# Mutating an antibody Fv against an ArnR1-like protein

The target is an ArnR1-like winged helix-turn-helix domain-containing protein from Eubacteriales, possibly a single domain of it.

Target sequence: MSPKQEDIFLHLYAKFKPIDKFFAVKILEDLIIKGELYIEEIYLIFSNRKKAKIRKIIDELYKNHLIQETDKNNKKIYKITNSGEQLIMESYKNHPFF

Starting Fv, numbered sequentially along each chain: VH: QVQLVQSGAEVKKPGASVKVSCKASGYSRFGFYTHWVRQAPGQGLEWMGRINRDSGETKYAPRLQDRVTMTRDTSTSTVYMELSSLRSEDTAVYYCASRDLRSSYWGQGTTVTVSS VL: DVVMTQSPLSLPVTLGQPASISCKSSQSIDEDDGYYQFNWFQQRPGQSPRRLIYQIEFRSPGVPDRFSGSGSGTDFTLKISRVEAEDVGVYYCLQASLDLLLFGQGTRLEIK

A model of the two together, with the target as the first chain:
């Protein structure tokens, strides 16, 4: 893991509560599986609940270069970056999900 | 697709040990942990512990921690669960299981019978 | 010790009717715990278990939408909107944190 990757992890882990980490991982997982998602599709992952929290998580993921934002069909669309994939890898490496 | 293939059935006497293997076939990009779960005849599921396949780090259920050891061989993509000082109540089917993203994989189970 | 209690333990259901399985934890669960997991498993006769629902409400790949999960705190529910013949088996809840994974004792679902 590069020094820049390590710094991002330290910042992100210091900022997110444990449950927010689960929400962040869930968003990144769906981006890996589906390739790209509009913001409305990200909200639907959580049945349109907790939108303010989800919006904040998306903003932090974008600010830390873990997801990228592009334009498609006059709407903003999100994809995971290589750094975001490394975050998911580290999450699975260190958290024994079942 | 990932498949978990376990070693064959075992018959043991009380006081002996048993070592069950679980080999992963296929590529698992995010599957770092293997869990072990057992099921006595007619009974429910009991979590025994887990092992990180990369680091070798383990965590065992408190009821079993003095008798269970989990190891791995990264060159063969195989994990092992060893249970010592066997008793008749250790008679069970032993399963390995792992997760990769949303996907969940279970081995076919290994029957261990402990009888005098 | 923490105990996961399922009810009912035996659930005979008429084909096509709804089914509901309850799982209760003796210890309250912090919903903001990022290491918290709550899953449901199905074990058909003669088969290995398979995960149906993870993190309270999310269906695993390939699980039909007639299965749904809900709950919070100490009380969790698995529902099947219309029971089919293939749903016969034993259902287990699982509560997990970083260092503790506990299964419920199981609910046997049978067709009347």
């Amino acid at each position: 893991m590069s020094p820049k990757q390590e710094d991002i992890f330290l910042h992100l882990y210091a900022k997110f509560k444990p449950i927010d980490k689960f929400f962040a991982v869930k968003i990144l997982e769906d981006l890996i599986i589906k390739g790209e998602l509009y913001i409305e599709e990200i909200y639907l992952i959580f049945s349109n609940r907790k939108k303010a929290k989800i919006r904040k998580i998306i903003d932090e993921l974008y600010k830390n270069h873990l997801i990228q934002e592009t334009d498609k069909n006059n709407k903003k669309i999100y994809k995971i970056t290589n750094s975001g994939e490394q975050l998911i890898m580290e999450s699975y490496k260190n958290h024994p999900f079942f | 697709q990932v498949q978990l293939v376990q070693s064959g059935a075992e018959v043991k006497k009380p006081g002996a040990s048993v070592k069950v293997s679980c080999k992963a076939s296929g590529y698992s990009r995010f599957g770092f942990y293997t869990h072990w779960v057992r099921q006595a005849p007619g009974q429910g599921l009991e979590w025994m512990g887990r092992i990180n396949r990369d680091s070798g780090e383990t965590k065992y259920a408190p009821r079993l921690q003095d008798r269970v050891t989990m190891t791995r061989d990264t060159s063969t993509s195989t994990v092992y669960m060893e249970l010592s000082s066997l008793r008749s109540e250790d008679t069970a089917v032993y399963y390995c299981a792992s997760r990769d993203l949303r996907s969940s994989y279970w081995g076919q189970g290994t029957t261990v019978t402990v009888s005098s | 010790d923490v105990v996961m209690t399922q009810s009912p333990l035996s659930l005979p259901v008429t084909l096509g009717q709804p089914a509901s399985i309850s799982c209760k934890s003796s210890q309250s669960i912090d919903e903001d715990d990022g290491y918290y997991q709550f899953n449901w498993f199905q074990q058909r006769p003669g088969q290995s278990p398979r995960r149906l629902i993870y993190q309270i409400e999310f269906r695993s790949p390939g699980v039909p939408d007639r299965f749904s999960g809900s709950g919070s705190g100490t009380d969790f529910t698995l529902k099947i909107s219309r029971v089919e013949a293939e749903d016969v088996g034993v259902y287990y809840c699982l509560q997990a944190s970083l260092d503790l994974l506990l299964f419920g004792q199981g609910t046997r679902l049978e067709i009347k």

All structures here are computed, so every effect on binding is a prediction rather than a measurement.

## Trial 1

Heavy L101Y replaces a leucine lying against target I32, I33 and Y92, and light E57W removes a salt bridge to target R49. The pair is expected to hurt binding badly, so the parent sequence stays.

The tyrosine loses target I33 and the backbone hydrogen bond to Y92, while the tryptophan meets target I19 and F22. Light Y54 also loses its hydrogen bond to target K26. The bulky rings may fit poorly.

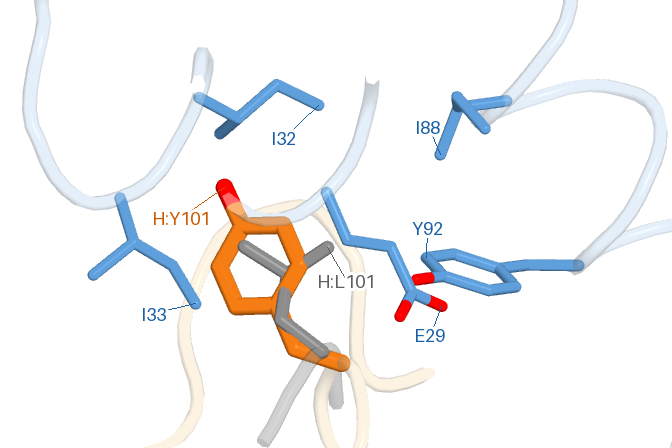
Heavy L101Y near target I32, I33 and Y92, with the old side chain gray, the new one orange and target residues blue. Throughout, dashed lines are the polar contacts of just the one model drawn; the text counts only contacts that most of the models share.

## Trial 2

Heavy F30I changes a ring nestled among target I32, I88, M89 and Y92. Light F58V shortens a residue resting on target K26. The predicted effect is strongly deleterious, and both are dropped.

The variant cannot be placed reliably on the target, so its contacts are unknown. Small branched side chains plausibly cover too little of these surfaces.

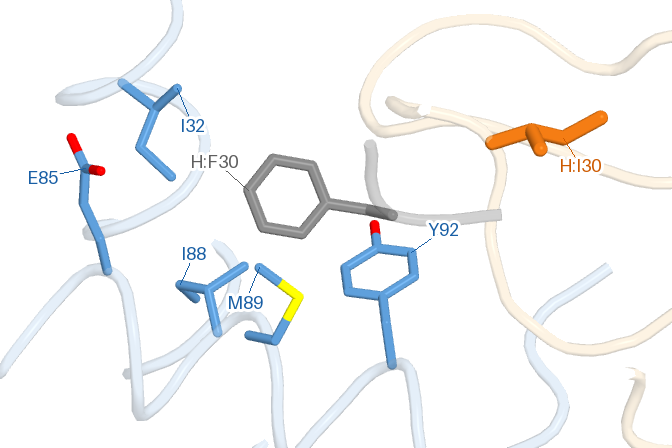
Heavy F30I, laid onto the parent's pose, with target I32, I88, M89 and Y92.

## Trial 3

Heavy F30D puts a charge in the same hydrophobic patch, while light D32F alters a residue whose backbone hydrogen-bonds to that of target I19. This combination is expected to hurt and is not kept.

The aspartate makes no lasting contact, and the phenylalanine meets target P96. Heavy R29 loses its salt bridge to target E85, and heavy Y33 lets go of target K93. A carboxylate is probably a poor partner for the nonpolar patch.

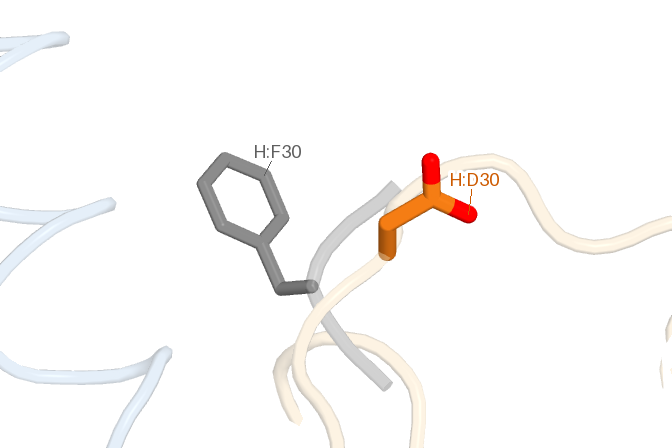
Heavy F30D, with the old binder laid onto the new pose and no target residue near enough to draw.

## Trial 4

Heavy F30L swaps the ring in that patch for an aliphatic chain. Light G34L enlarges a glycine that grazes target P18, I19 and F22. Together they are predicted to be deleterious, leaving the parent sequence unchanged.

Light L34 reaches target P18, but heavy L30 retains only target Y92. Hydrophobicity alone seems insufficient at heavy 30 without a ring's breadth.

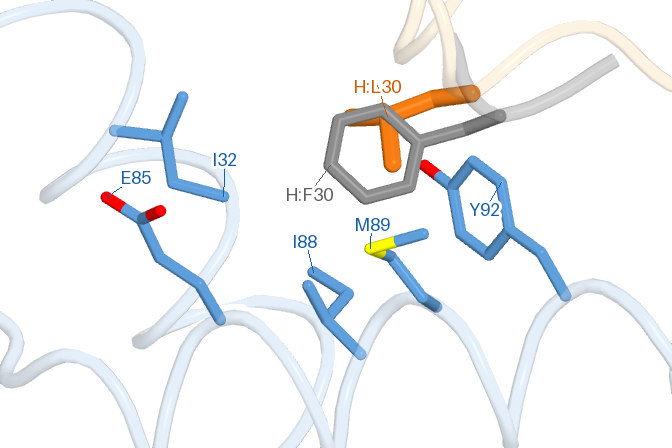
Heavy F30L beside target I32, I88, M89 and Y92.

## Trial 5

Heavy F30Y adds a hydroxyl to the ring, and light E31D shortens a residue that brushes target I19. The change is predicted to be neutral and is not adopted.

The tyrosine preserves the phenylalanine's contacts and hydrogen-bonds to target E85. The aspartate stays peripheral, and light Y54 no longer leans on target K26. The patch appears to accept either ring, with no evident net gain from the hydroxyl.

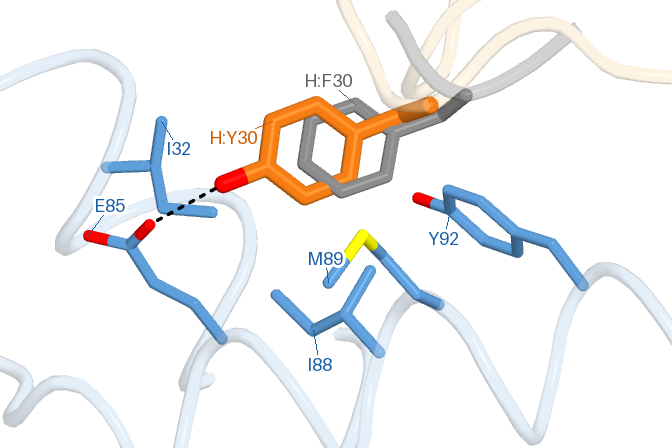
Heavy F30Y with target I32, E85, I88, M89 and Y92.

## Trial 6

Heavy L101W enlarges the leucine beside target I32, I33 and Y92. Light Q55V changes a residue touching target F22. The mutations are expected to hurt, and neither carries forward.

The valine keeps target F22, but the tryptophan trades both target isoleucines for E29. Hydrogen bonds from heavy H35 to target P96 and light Y54 to target K26 disappear. An oversized ring may be displacing its neighbors.

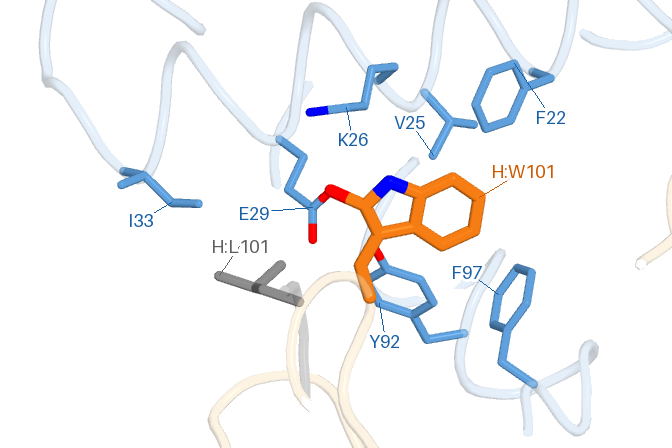
Heavy L101W among target K26, E29, I33, Y92 and F97.

## Trial 7

Heavy Y33W replaces a tyrosine that lies along target K93, H95 and P96 and hydrogen-bonds to the K93 backbone. Light Y35F removes the hydroxyl from a ring against target H95. The pair is predicted to be beneficial and enters the parent sequence.

Heavy W33 keeps the packing and now hydrogen-bonds to the backbone of target Y92, K93 and H95. Light F35 adds target F97. Both may grip the target's C-terminal stretch more closely, though their contributions cannot be separated.

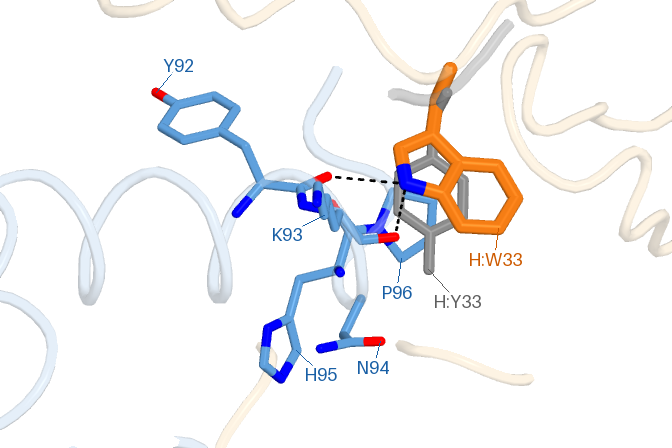
Heavy Y33W alongside target Y92, K93, H95 and P96.

## Trial 8

Heavy F30W puts a larger ring against target I32, I88, M89 and Y92. Light Y54L removes a framework hydrogen bond to target K26. Predicted to be deleterious, the variant is set aside.

The tryptophan keeps the patch, and heavy R29 gains target M89. The leucine meets target F22, while light F58 also loses target K26. The weakened hold on this lysine is a plausible cause, though the tryptophan may contribute.

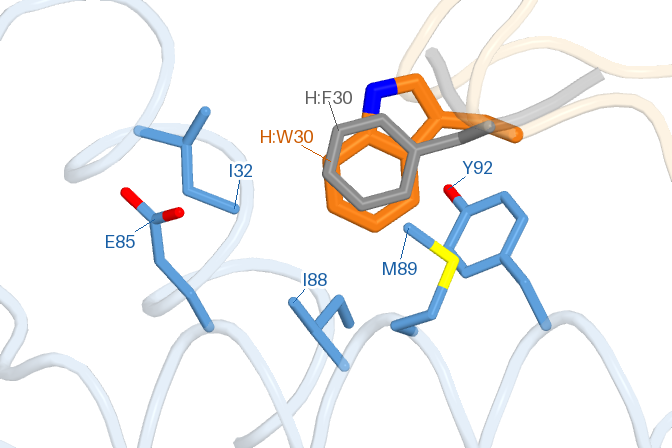
Heavy F30W against target I32, I88, M89 and Y92.

## Trial 9

Light I29L changes a residue with no persistent target contact, and light D32E lengthens one that now only skims target P18. Binding is expected to be about the same, so the parent sequence stands.

Neither new side chain settles on the target. These conservative swaps probably lie too far out to matter.

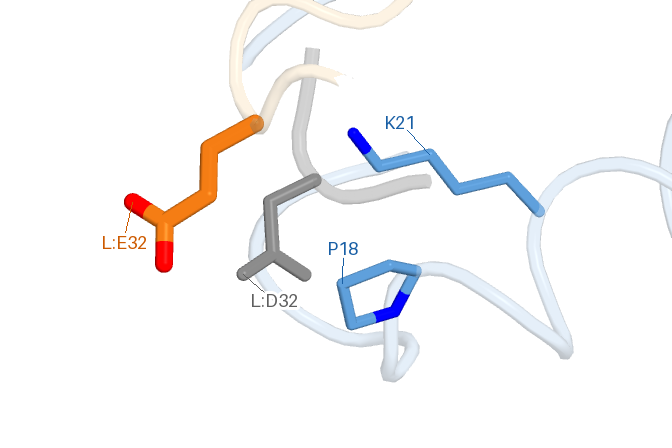
Light D32E near target P18 and K21.

## Trial 10

Heavy F32S removes a ring from target M89, Y92 and K93, while light D32Y enlarges the aspartate near target P18. The pair is expected to hurt and is discarded.

The serine just grazes target Y92, heavy W33 loses its packing with target H95, and heavy N52 loses its hydrogen bond to target K93. The tyrosine reaches target H95 and light D33 forms a salt bridge to target K21, but these gains apparently cannot replace the hydrophobic cover.

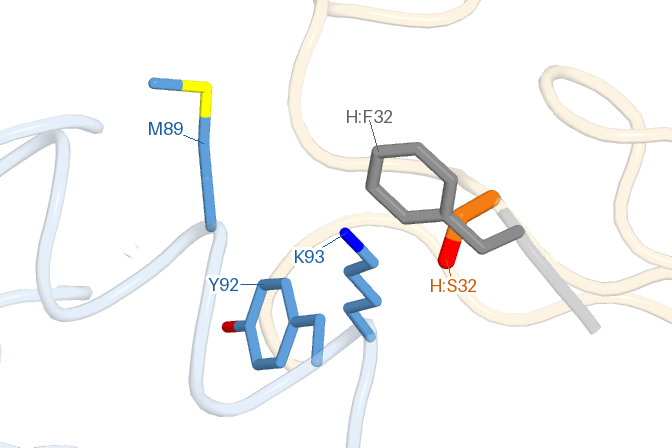
Heavy F32S with target M89, Y92 and K93.

## Trial 11

Heavy W33H shrinks the residue bonded to the backbone of target Y92, K93 and H95. Light F35Y restores the hydroxyl beside target H95 and F97. The result is predicted to be deleterious, and the parent sequence is retained.

The histidine touches target K93 and P96 without those hydrogen bonds, and the tyrosine keeps only target H95. Heavy N52 and light Q37 lose their bonds to the target backbone too. This suggests the larger indole helps hold the tail in place, although light 35 also changes.

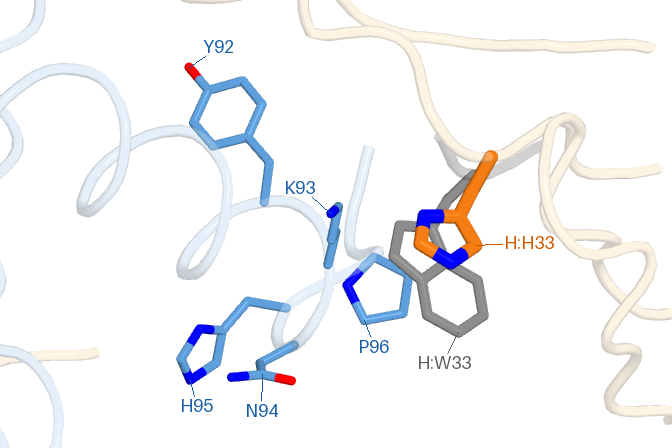
Heavy W33H next to target Y92, K93, H95 and P96.

## Trial 12

Heavy R102N replaces an arginine that touches target I33 but sits near the positive charges of target K26 and K34. Light G34A adds a methyl to a glycine that brushes target K21. These mutations are expected to help, and both join the parent sequence.

The asparagine keeps target I33, and the alanine grazes target F22. Heavy L101 regains target I32, and light Y36 gains target F22. Relief of charge repulsion is a likely reason, though the alanine may also adjust its loop.

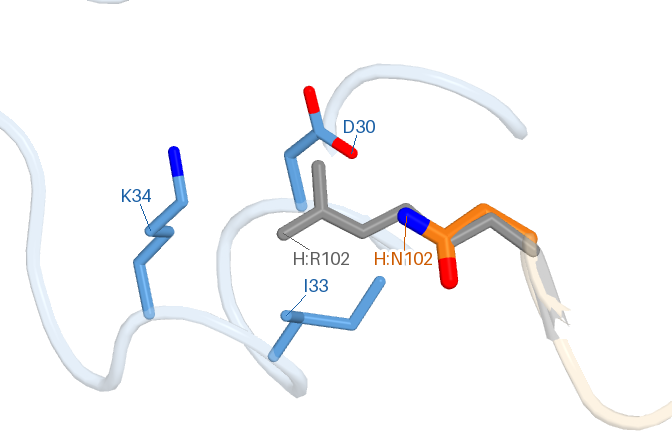
Heavy R102N near target D30, I33 and K34.

## Trial 13

Light A34D adds a charge at the fringe of target F22. Light Q37E adds another where the glutamine touches target F97 and hydrogen-bonds to the F98 backbone. The predicted effect is neutral, and neither is kept.

The glutamate preserves both interactions, while the aspartate skims target Y13 and H95. Light R51 gains a hydrogen bond to target F98, but light Y36 loses target F22. Gains and losses may cancel.

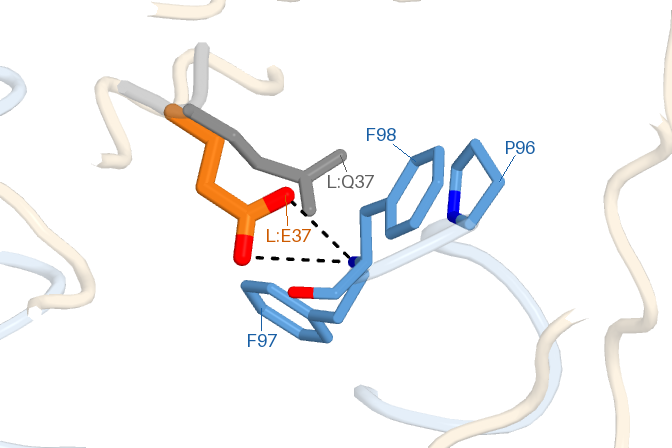
Light Q37E with target P96, F97 and F98.

## Trial 14

Heavy R29K alters the salt-bridge partner of target E85, and light E57Y replaces that of target R49. Little change in binding is expected, so the parent sequence remains.

The lysine maintains its bridge and adds target M89, while the tyrosine makes no stable contact. The bridge to target R49 therefore looks dispensable, at least in this pairing.

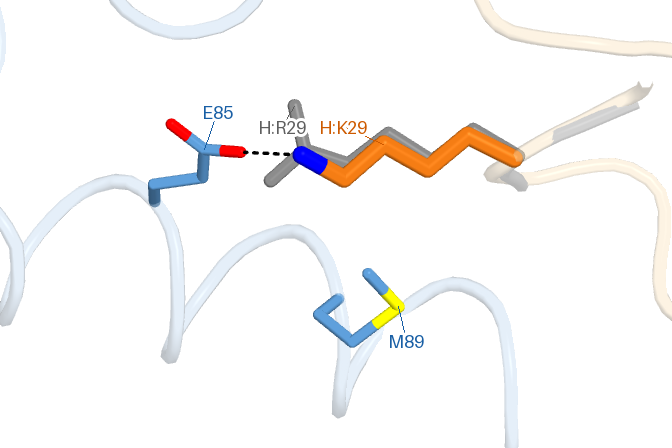
Heavy R29K beside target E85 and M89.

## Trial 15

Light F35Y changes the ring on target H95, and light Y54V removes the hydrogen bond to target K26. The combination is expected to hurt and goes no further.

The tyrosine shifts to target I19 and F22, and the valine loses touch with the target. Heavy R99 and light R51 take over from light Q37 in bonding to the target F98 backbone. As in trial 8, losing light Y54 may contribute, but the rearrangement obscures the cause.

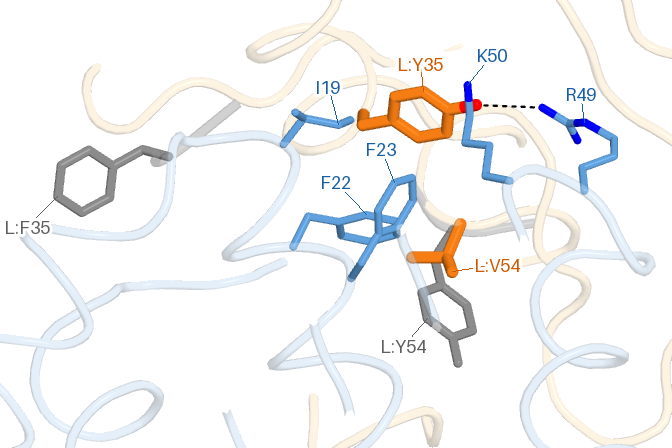
Light F35Y and Y54V, with the old binder laid onto the new pose, near target I19, F22, F23 and R49.

## Trial 16

Heavy L101N makes the residue against target I32, I33 and Y92 polar. Light Y36E replaces a ring touching target F22. This variant is predicted to be deleterious and is dropped.

The asparagine meets target E29 and I33 and makes a backbone hydrogen bond to Y92, but loses I32. The glutamate finds no partner, and heavy R99 loses its hydrogen bond to target Y92. Both mutations give up nonpolar contact, which may explain the cost.

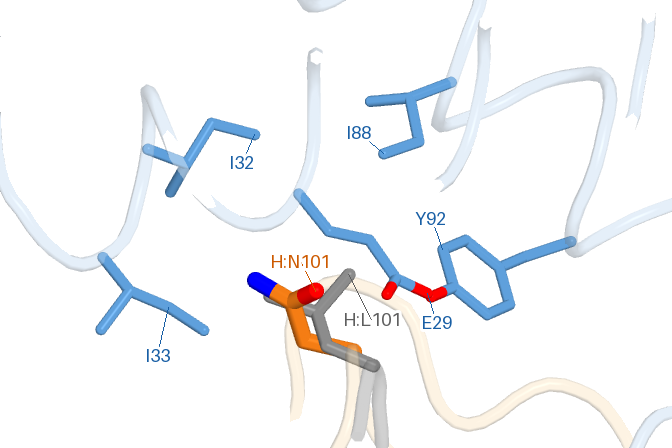
Heavy L101N among target E29, I32, I33 and Y92.

## Trial 17

Heavy N52H changes a residue hydrogen-bonded to the target K93 backbone, and light F35L replaces the ring against target H95. The pair is predicted to be neutral and is not carried forward.

Each replacement reproduces its predecessor's contact. Light 35 apparently does not need to be aromatic.

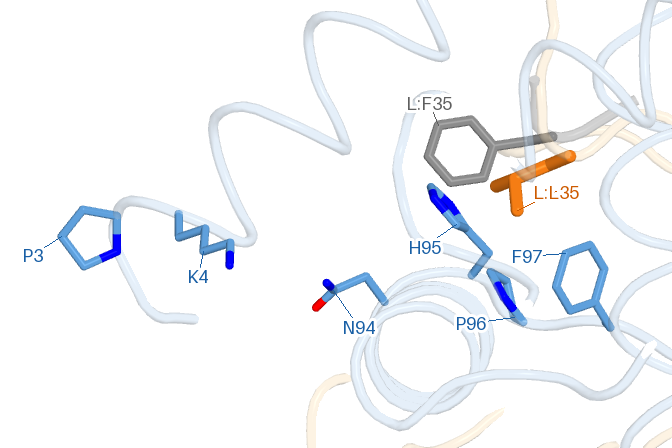
Light F35L near target H95, P96 and F97.

## Trial 18

Heavy L101P puts a proline in place of the leucine on target I32, I33 and Y92. Light E57T removes the salt bridge to target R49. The mutations are expected to hurt severely and are rejected.

The proline exchanges target I32 for E29, the threonine makes no lasting contact, and light Y36 loses target F22. Since trial 14 tolerates losing the bridge, the proline is the likelier cause, perhaps by constraining CDR-H3.

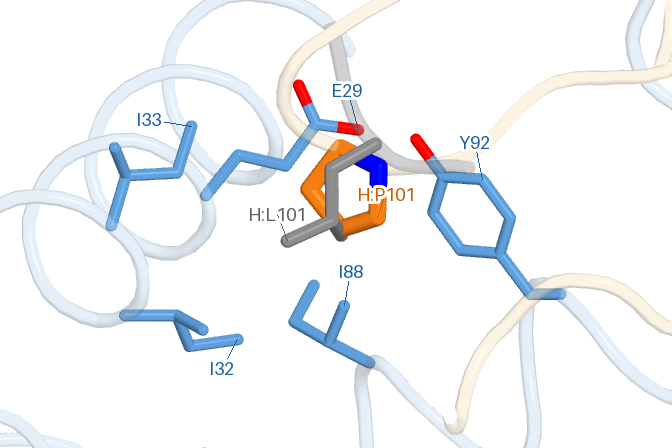
Heavy L101P with target E29, I32, I33 and Y92.

## The resulting design

The best design is the parent sequence from trial 12, carrying heavy Y33W and R102N and light G34A and Y35F. It is predicted to bind better than the starting Fv, with a confidently modeled interface.

Final sequence: VH: QVQLVQSGAEVKKPGASVKVSCKASGYSRFGFWTHWVRQAPGQGLEWMGRINRDSGETKYAPRLQDRVTMTRDTSTSTVYMELSSLRSEDTAVYYCASRDLNSSYWGQGTTVTVSS VL: DVVMTQSPLSLPVTLGQPASISCKSSQSIDEDDAFYQFNWFQQRPGQSPRRLIYQIEFRSPGVPDRFSGSGSGTDFTLKISRVEAEDVGVYYCLQASLDLLLFGQGTRLEIK

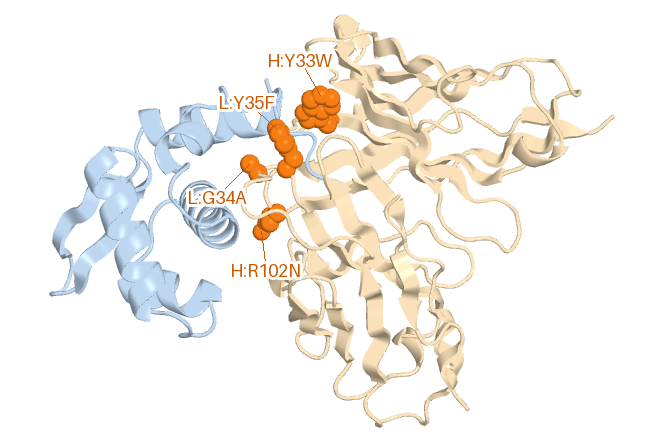
The final complex, with the target pale blue, the binder pale orange and side chains that differ from the start as orange spheres.

## What the predictions favor

Mutations come in pairs throughout, so preferences at single positions are inferences.

The models center on the target's C-terminal tail. Target F98 is enclosed by heavy H35, A97, R99 and W106 and light F41, L94, L101 and F103, all untested here. The predictions favor tryptophan at heavy 33 along the preceding stretch, with backbone hydrogen-bond partners such as asparagine or histidine at heavy 52 and glutamine or glutamate at light 37. Phenylalanine or leucine suits light 35, beside target H95.

On the hydrophobic face formed by target I32, I33, I88, M89 and Y92, they favor phenylalanine or tyrosine at heavy 30, phenylalanine at heavy 32 and leucine at heavy 101. Smaller or charged residues at heavy 30, serine at heavy 32, and bulky rings, asparagine or proline at heavy 101 all appear in variants predicted to bind worse.

At the edges, the predictions favor arginine or lysine at heavy 29 opposite target E85, and keeping light Y54 and F58 on target K26. They favor a neutral residue at heavy 102, avoiding positive charge beside target K26 and K34.